The surface covered by this minibinder lies along a helix of an MPN domain-containing protein from Thermococcaceae and spreads onto the neighboring strands and loops. It mixes leucines, prolines, methionines and a tryptophan with several glutamates and a few basic residues.

Target sequence: MLRLPKETLNRILDKAKNSPIEICGFLLGKGDEVYEAVFVSNRLNSPIEFEMDPEEMLKALEYAEKKNLEIVGIFHSHVYCPPFPSGKDLKGMKLWPVVWVIVTSSGEVKAWQMGKDGKIVEVEVVISER

Starting binder, 91 residues: MSEESRRMAEELVATLRRLLAKVKRKRAGDGDVTLAELQRDYRGAVDAYRALVRKMRENGEAPYGSAGARVAAFFRRFLDFLAEELEELAQ

Folding the sequences together gives this model.
């Protein structure tokens, strides 16, 4: 399960709705609780794939360390596709053992995590008022 | 994470920031930055990463799903990005 503040989710959905390309970023928090989202530019500027800007990735890590928060998740949007991991997403999930939140431009939200056996499972997203 | 592992991670961030700046200068046509220099700096960053991972493992800080494992994954992804950049620059 991932606890995601309603305001944080709304910011992500609003950005995804207004973007012709995939958006992405990090979810910062502790354990299963998200405290903040940090948006990172998609250097590919693509509606079908994303790659985080490396300088912004480093800034996000430094910000997380300064706030004593962990990277507990990654989010990105799909412009045309449903909120299921693509082949590229699956490769990323093997490298980053965190929860992956995928939103769509139409407002769908799903979360996924890859287990040690390489299989993905859906993670319940619990929306919190904070 | 232990104080030592945290310090090592901070040093690695600084190293990666400097290397990224050099990569950007090289792409922009700065003749003072050579591919050989970038490759050497990249190898040094990989060595620092391996030292950090070793320290975390010695301290029990890197089991699957832990904060240490997440930090290690972040650095691995970043190093893979830099390796791709260097390979492109070598073309």
């Amino acid at each position: 399960m991932l606890r995601l503040p309603k305001e944080t989710l709304n910011r992500i959905l609003d950005k995804a709705k207004n973007s012709p390309i995939e958006i992405c970023g990090f979810l910062l928090g502790k354990g299963d609780e998200v405290y903040e989202a940090v948006f990172v530019s998609n250097r590919l500027n693509s509606p079908i794939e994303f790659e985080m800007d490396p300088e912004e990735m480093l800034k996000a890590l430094e910000y997380a360390e300064k706030k004593n928060l962990e990277i507990v998740g990654i989010f990105h949007s799909h412009v045309y596709c449903p909120p299921f991991p693509s082949g590229k997403d699956l490769k990323g999930m093997k490298l980053w053992p965190v929860v992956w939140v995928i939103v769509t431009s139409s407002g769908e939200v799903k979360a996924w995590q890859m287990g040690k056996d390489g299989k993905i499972v859906e993670v319940e997203v619990v929306i919190s008022e904070r | 994470m232990s104080e030592e592992s945290r310090r090592m991670a901070e040093e690695l961030v600084a190293t990666l920031r400097r290397l990224l700046a050099k990569v950007k200068r090289k792409r922009a046509g700065d003749g003072d930055v050579t591919l050989a220099e970038l490759q050497r700096d990249y190898r040094g960053a990989v060595d620092a990463y391996r030292a950090l991972v070793r320290k975390m493992r010695e301290n029990g800080e890197a089991p699957y799903g832990s904060a240490g494992a997440r930090v290690a994954a972040f650095f691995r992804r970043f190093l893979d990005f830099l390796a791709e950049e260097l390979e492109e620059l070598a073309q």

The starting design met this surface with helix 1, helix 3 and a loop bearing its Tyr64. Each variant was made from the template, meaning the best design up to that point, and ranked against it. All structures and binding effects described here were computed, and none was measured.

## Variant 1: Leu20Glu

Leu20Glu, in binder helix 1, ranked worse than the starting design. The leucine had rested against the target's Pro54 and Glu55, and with glutamate the binder could not be placed reliably. The change probably sacrificed a nonpolar contact while bringing two negative charges together.

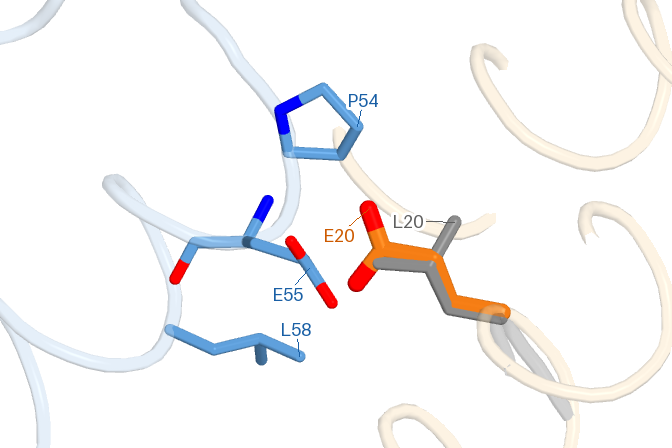
Leu20Glu laid onto the earlier design's pose, with the old side chain in gray, the new one in orange, and target Pro54, Glu55 and Leu58 in blue. In every panel, a dashed line is a polar contact in that particular model; the text counts only contacts that most of the models share.

## Variant 2: Arg77Thr

In helix 3, Arg77Thr gave a better predicted binder and became the template. Arginine had lain against target Trp96, whereas threonine hydrogen-bonded to that residue and touched target Met57. A short side chain offering both a hydroxyl and a methyl group seems well suited to this pair.

Elsewhere, binder Arg70 gained a hydrogen bond to the backbone of target Ile71, and binder Ala73 and Arg76 settled against target Leu95, although some packing on target Leu58, Leu61 and Glu70 was lost.

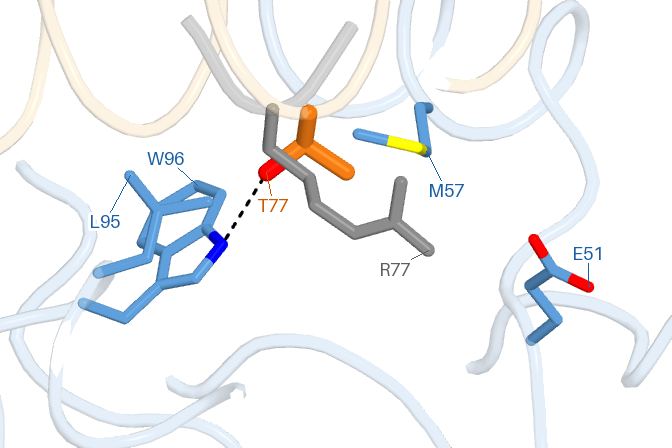
Arg77Thr with target Glu51, Met57, Leu95 and Trp96.

## Variant 3: Leu20Phe

Leu20Phe ranked far lower than the template. The leucine's contact with target Pro54 and Glu55 gave way to a complex with no dependable arrangement. Since phenylalanine is also hydrophobic, this position probably depends on leucine's size and shape as well as its nonpolar character.

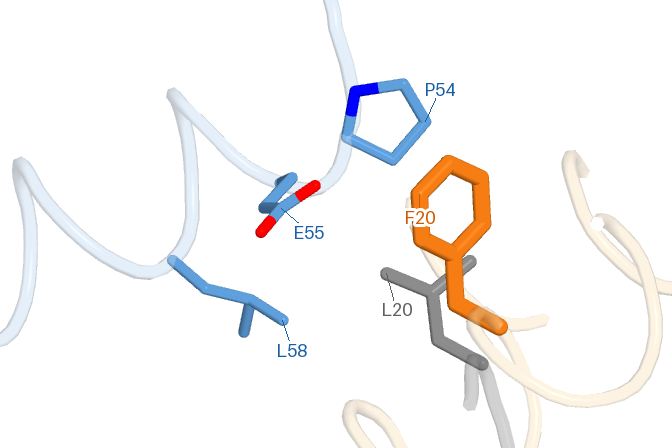
Leu20Phe beside target Pro54, Glu55 and Leu58.

## Variant 4: Ala73Trp

The helix 3 change Ala73Trp made a poorer predicted binder. Alanine had sat against target Leu95 and Trp96, while tryptophan lay on target Pro97 instead. Binder Tyr64 lost its contacts with target Pro97 and Gly115 and its hydrogen bond to the backbone of target Met114, which may have outweighed the packing gained elsewhere.

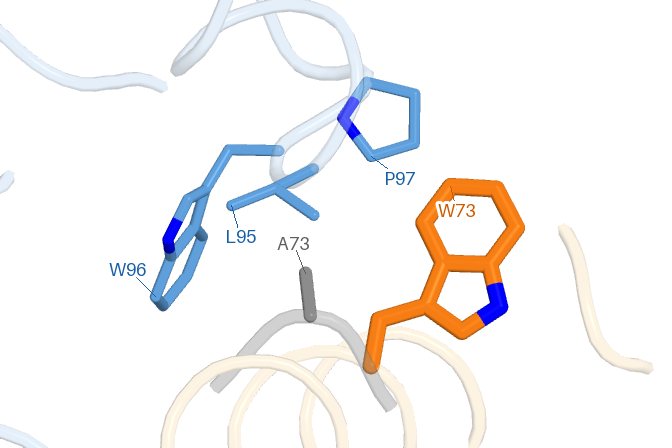
Ala73Trp with target Leu95, Trp96 and Pro97.

## Variant 5: Lys24Asn and Arg70Leu

Together, Lys24Asn in helix 1 and Arg70Leu in helix 3 ranked far worse, and the binder's placement became uncertain. Binder Lys24 had formed a salt bridge with target Glu55. Binder Arg70 had formed another with target Glu70, while also hydrogen-bonding to the target's Ile71 backbone and touching its Val98. Neither replacement can form a salt bridge, but the cost cannot be divided between them.

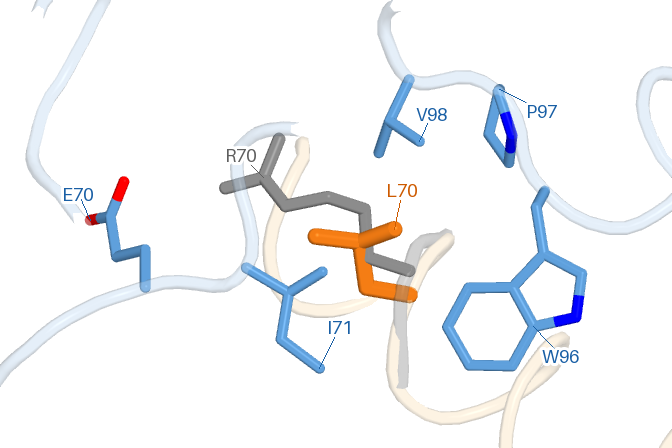
Arg70Leu among target Glu70, Ile71, Trp96, Pro97 and Val98.

## Variant 6: Phe78Trp

With Phe78Trp in helix 3, the design was a far poorer predicted binder. Phenylalanine had covered target Pro54 and Leu58, and the tryptophan version yielded no trustworthy model of the complex. The larger double ring may have been too bulky to let the two helices come together.

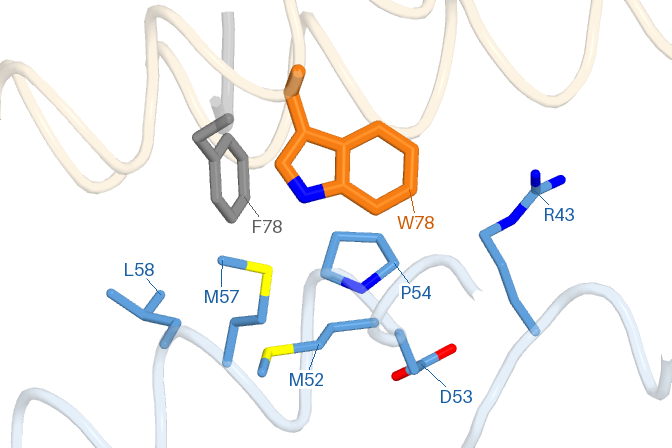
Phe78Trp with target Arg43, Met52, Asp53, Pro54, Met57 and Leu58.

## Variant 7: Ala73Gly

Ala73Gly ranked lower than the template. Without alanine's methyl group, the position only grazed target Leu95 and Trp96, and binder Tyr64 again lost its contacts with target Pro97, Met114 and Gly115. Glycine offers less packing surface and tends to loosen a helix, and either effect could have contributed.

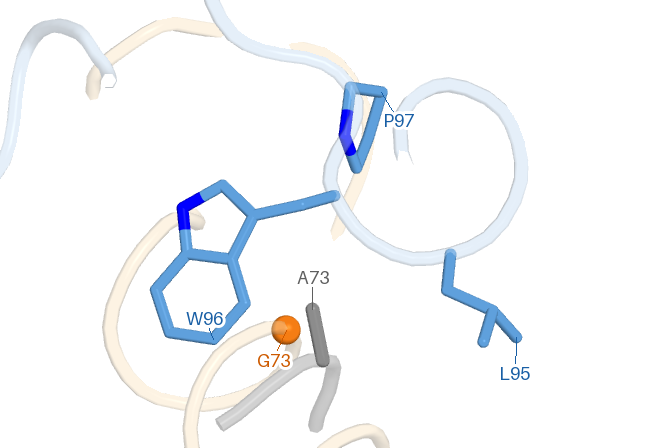
Ala73Gly facing target Leu95, Trp96 and Pro97.

## Variant 8: Ala67Glu and Phe78Val

Together, the helix 3 changes Ala67Glu and Phe78Val ranked far better, and both were carried forward. Valine touched target Met57, where phenylalanine had touched target Pro54 and Leu58. Binder Glu67 made fuller contact with target Glu70 than alanine had, though it brought its negative charge near both that residue and target Glu65.

Relief of crowding at binder position 78 would fit the earlier tryptophan result. However, neither change was tested alone, so neither can be given the credit.

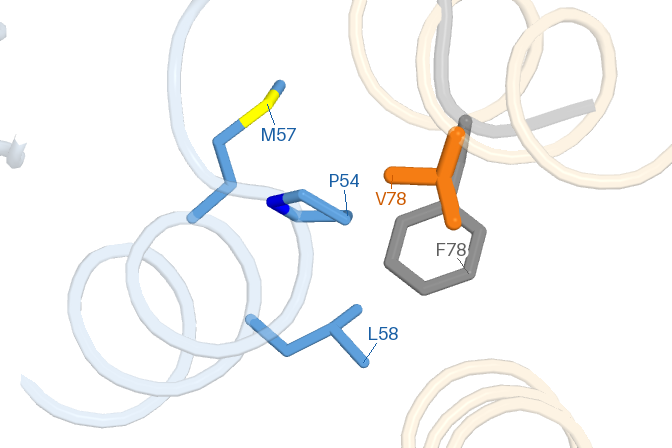
Phe78Val beside target Pro54, Met57 and Leu58.

## Variant 9: Glu10Arg

The charge reversal Glu10Arg, in helix 1, ranked higher and became the template. The original glutamate had sat near target Glu65, a like charge. Arginine lay against that residue and formed a salt bridge with it, presumably turning repulsion into attraction. Binder Arg17 also gained a contact with target Leu58.

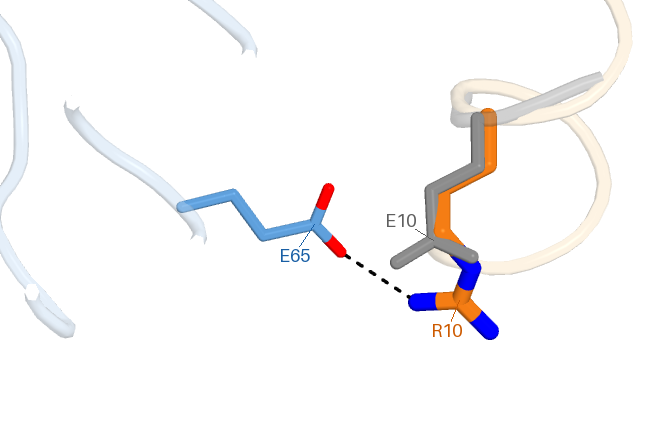
Glu10Arg opposite target Glu65.

## Variant 10: Ala73Val

Ala73Val produced a far poorer predicted binder. Valine touched target Leu95 and Trp96 just as alanine had, while binder Arg76 lost contact with that leucine and a few contacts appeared elsewhere. These shifts hardly explain so large a drop. Valine branches close to the backbone, which may be awkward in a closely packed helix.

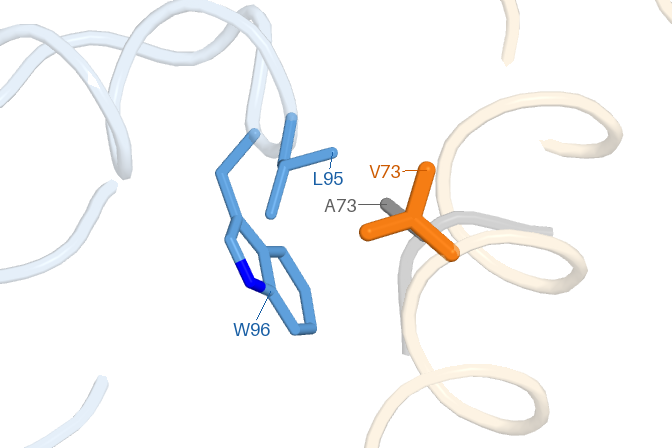
Ala73Val with target Leu95 and Trp96.

## Variant 11: Arg10Ala and Glu85Val

The variant combining Arg10Ala with Glu85Val ranked far lower. Alanine gave up the salt bridge to target Glu65, although binder Arg6 formed one in its place. In binder helix 3, Glu85 had only brushed target Arg43, and valine found no lasting partner. Losing the arginine is a plausible cause, but the second change may also have mattered.

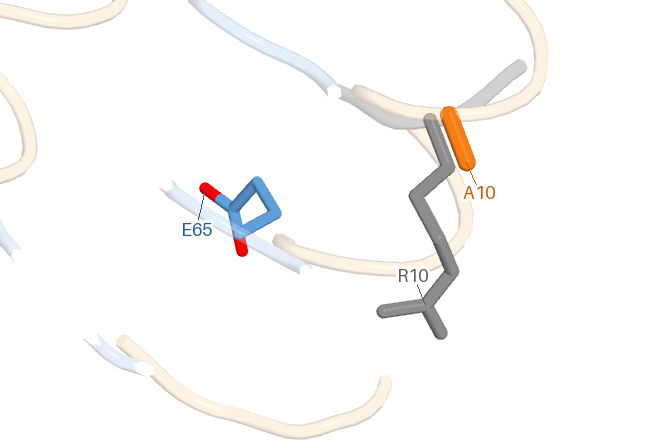
Arg10Ala opposite target Glu65.

## Variant 12: Arg17Met

Arg17Met, in helix 1, ranked far worse than the template. Arginine had stretched across target Leu58 and Glu62, forming a salt bridge with the latter, and with methionine no binding arrangement could be assigned with confidence. Methionine is also long and flexible, so the missing positive charge is the likely explanation.

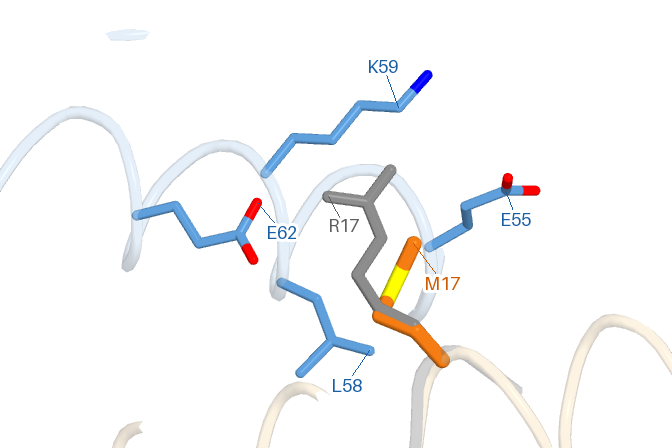
Arg17Met laid onto the earlier design's pose, with target Glu55, Leu58, Lys59 and Glu62.

## Variant 13: Leu16Trp

One residue away, Leu16Trp gave a far poorer predicted binder. Leucine had rested on target Leu58, which the tryptophan scarcely reached despite its size. Among other shifts, binder Val13 lost contact with target Glu62, and binder Phe74 with target Leu58. The bulky ring may have disturbed how both binder helices sat on the target.

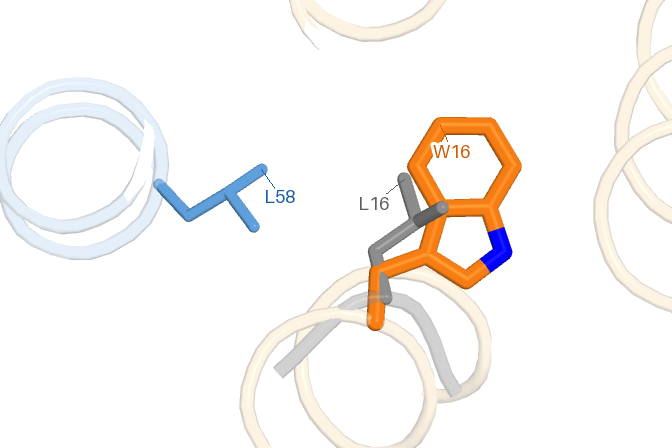
Leu16Trp near target Leu58.

## Variant 14: Phe74Leu

Phe74Leu, in helix 3, ranked better and was kept in the template. Phenylalanine had contacted target Phe26, Met57, Leu58, Leu61, Ile71 and Trp96, of which leucine retained Met57, Leu61 and Trp96. Meanwhile, binder Arg17 gained a salt bridge with target Glu55, though it also came up against the positively charged target Lys59.

The smaller side chain may have let the binder settle more comfortably on this hydrophobic patch. Touching more residues did not in itself earn a higher rank.

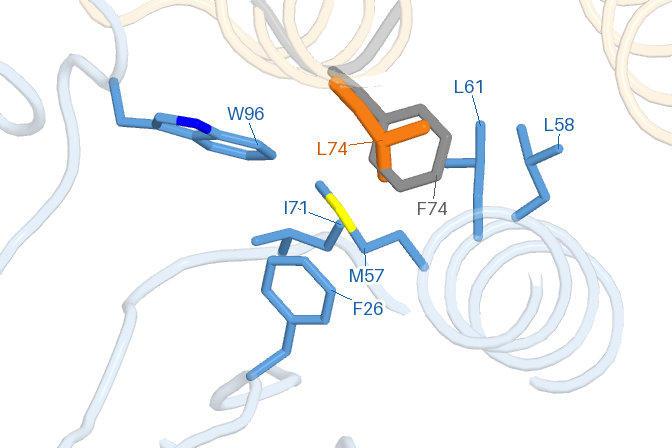
Phe74Leu among target Phe26, Met57, Leu58, Leu61, Ile71 and Trp96.

## Variant 15: Lys24Tyr and Leu74Ile

Pairing Lys24Tyr with Leu74Ile made a poorer predicted binder. Binder Lys24 had no consistent target contact in this template, and tyrosine only skimmed target Asp53 and Pro54. Isoleucine stayed on target Leu61 and Trp96 but exchanged target Met57 for Ile71. Its different branching may fit less well, though its effect cannot be separated from the tyrosine's.

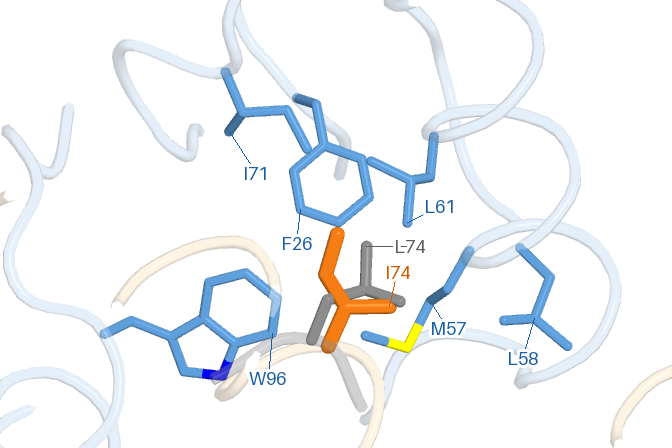
Leu74Ile with target Phe26, Met57, Leu58, Leu61, Ile71 and Trp96.

## Variant 16: Arg10His

Arg10His ranked about level with the template, which kept its arginine. Histidine replaced the salt bridge to target Glu65 with a hydrogen bond. Binder Arg17 lost its bridge to target Glu55, and binder Val71 its contact with target Leu61, at no evident net cost. A polar partner for target Glu65 may therefore be enough, even without a full positive charge.

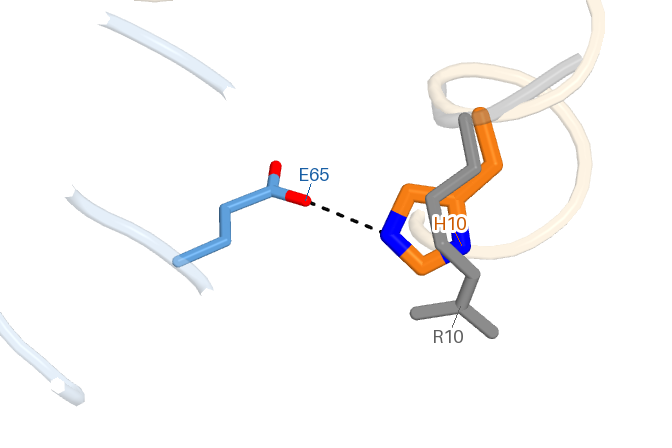
Arg10His opposite target Glu65.

## Variant 17: Ala73Gly

Applied to the newer template, Ala73Gly ranked worse, as it had before. Glycine made a backbone hydrogen bond to target Trp96 in place of alanine's packing against target Leu95 and Trp96. That bond apparently did not make up for the missing methyl group.

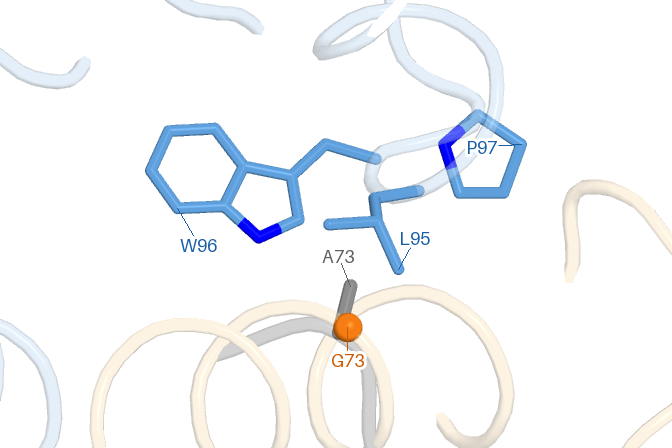
Ala73Gly beside target Leu95, Trp96 and Pro97.

## Variant 18: Val13Thr

Val13Thr, in helix 1, left the ranking essentially unchanged and was not carried forward. Both side chains lay against target Leu58 and Glu62. Threonine has nearly the same shape as valine, and its hydroxyl was probably tolerated because this spot borders a charged residue.

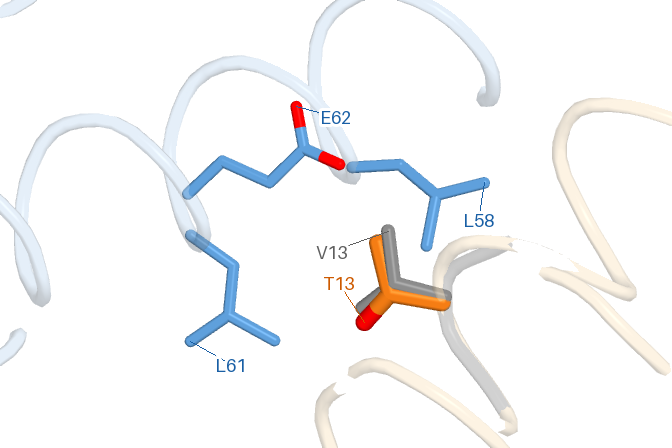
Val13Thr with target Leu58, Leu61 and Glu62.

## Variant 19: Leu74Gln

Leu74Gln ranked far lower than the template. Glutamine reached the same target residues as leucine, namely Met57, Leu61 and Trp96, while binder Val71 lost contact with target Leu61. The likely problem was chemical, since an amide set among nonpolar side chains gives up hydrogen bonds with water and gets little in return.

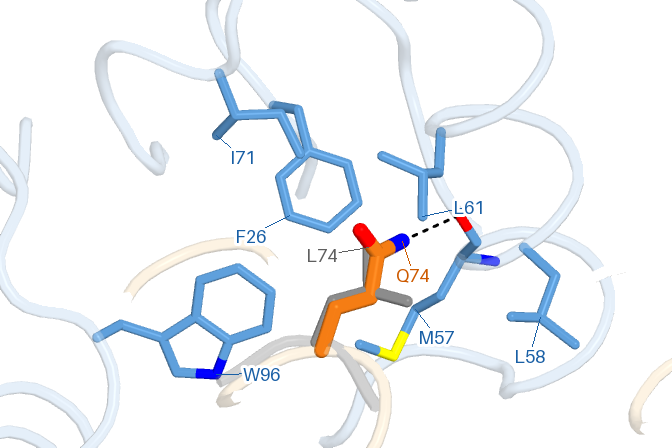
Leu74Gln among target Phe26, Met57, Leu58, Leu61, Ile71 and Trp96.

## What this target wants from a binder

The best design overall was variant 14, which carried Glu10Arg, Ala67Glu, Phe74Leu, Arg77Thr and Phe78Val. It ranked far better than the start, and its interface was predicted with confidence.

Final sequence: MSEESRRMARELVATLRRLLAKVKRKRAGDGDVTLAELQRDYRGAVDAYRALVRKMRENGEAPYGSEGARVAALFRTVLDFLAEELEELAQ

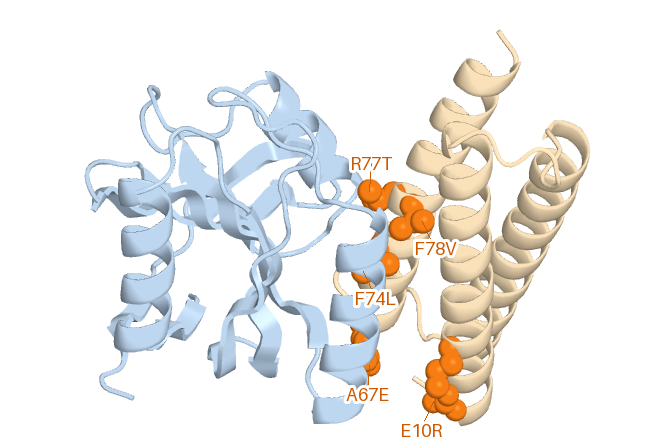
The whole final complex, with the target in pale blue, the binder in pale orange and the side chains that differ from the start as orange spheres.

The predictions favor modestly sized side chains where binder helix 3 meets the target's hydrophobic patch. Leucine at binder position 74 suited target Met57, Leu61 and Trp96, and threonine at 77 combined packing with a hydrogen bond to that tryptophan. Alanine at 73 outranked both smaller and larger replacements against target Leu95 and Trp96. Valine at 78 belongs to the favored design too, though it was only tested alongside glutamate at 67. On binder helix 1, leucines at 16 and 20 were preferred for covering target Leu58 and Pro54, while position 13 accepted valine or threonine.

Around that patch, the predictions favor partners for the target's glutamates: arginine or histidine at binder position 10 for target Glu65, and arginine at 17 for target Glu55 and Glu62. Binder Arg70 paired with target Glu70, although it was never changed alone. Binder Tyr64, Phe75 and Phe81 also contributed contacts, but no alternatives to them were tried.

The changes to avoid, by these predictions, are tryptophan at binder positions 16, 73 or 78, phenylalanine or glutamate at 20, glycine or valine at 73, a polar amide at 74, an acid at 10, and loss of the positive charge at 17.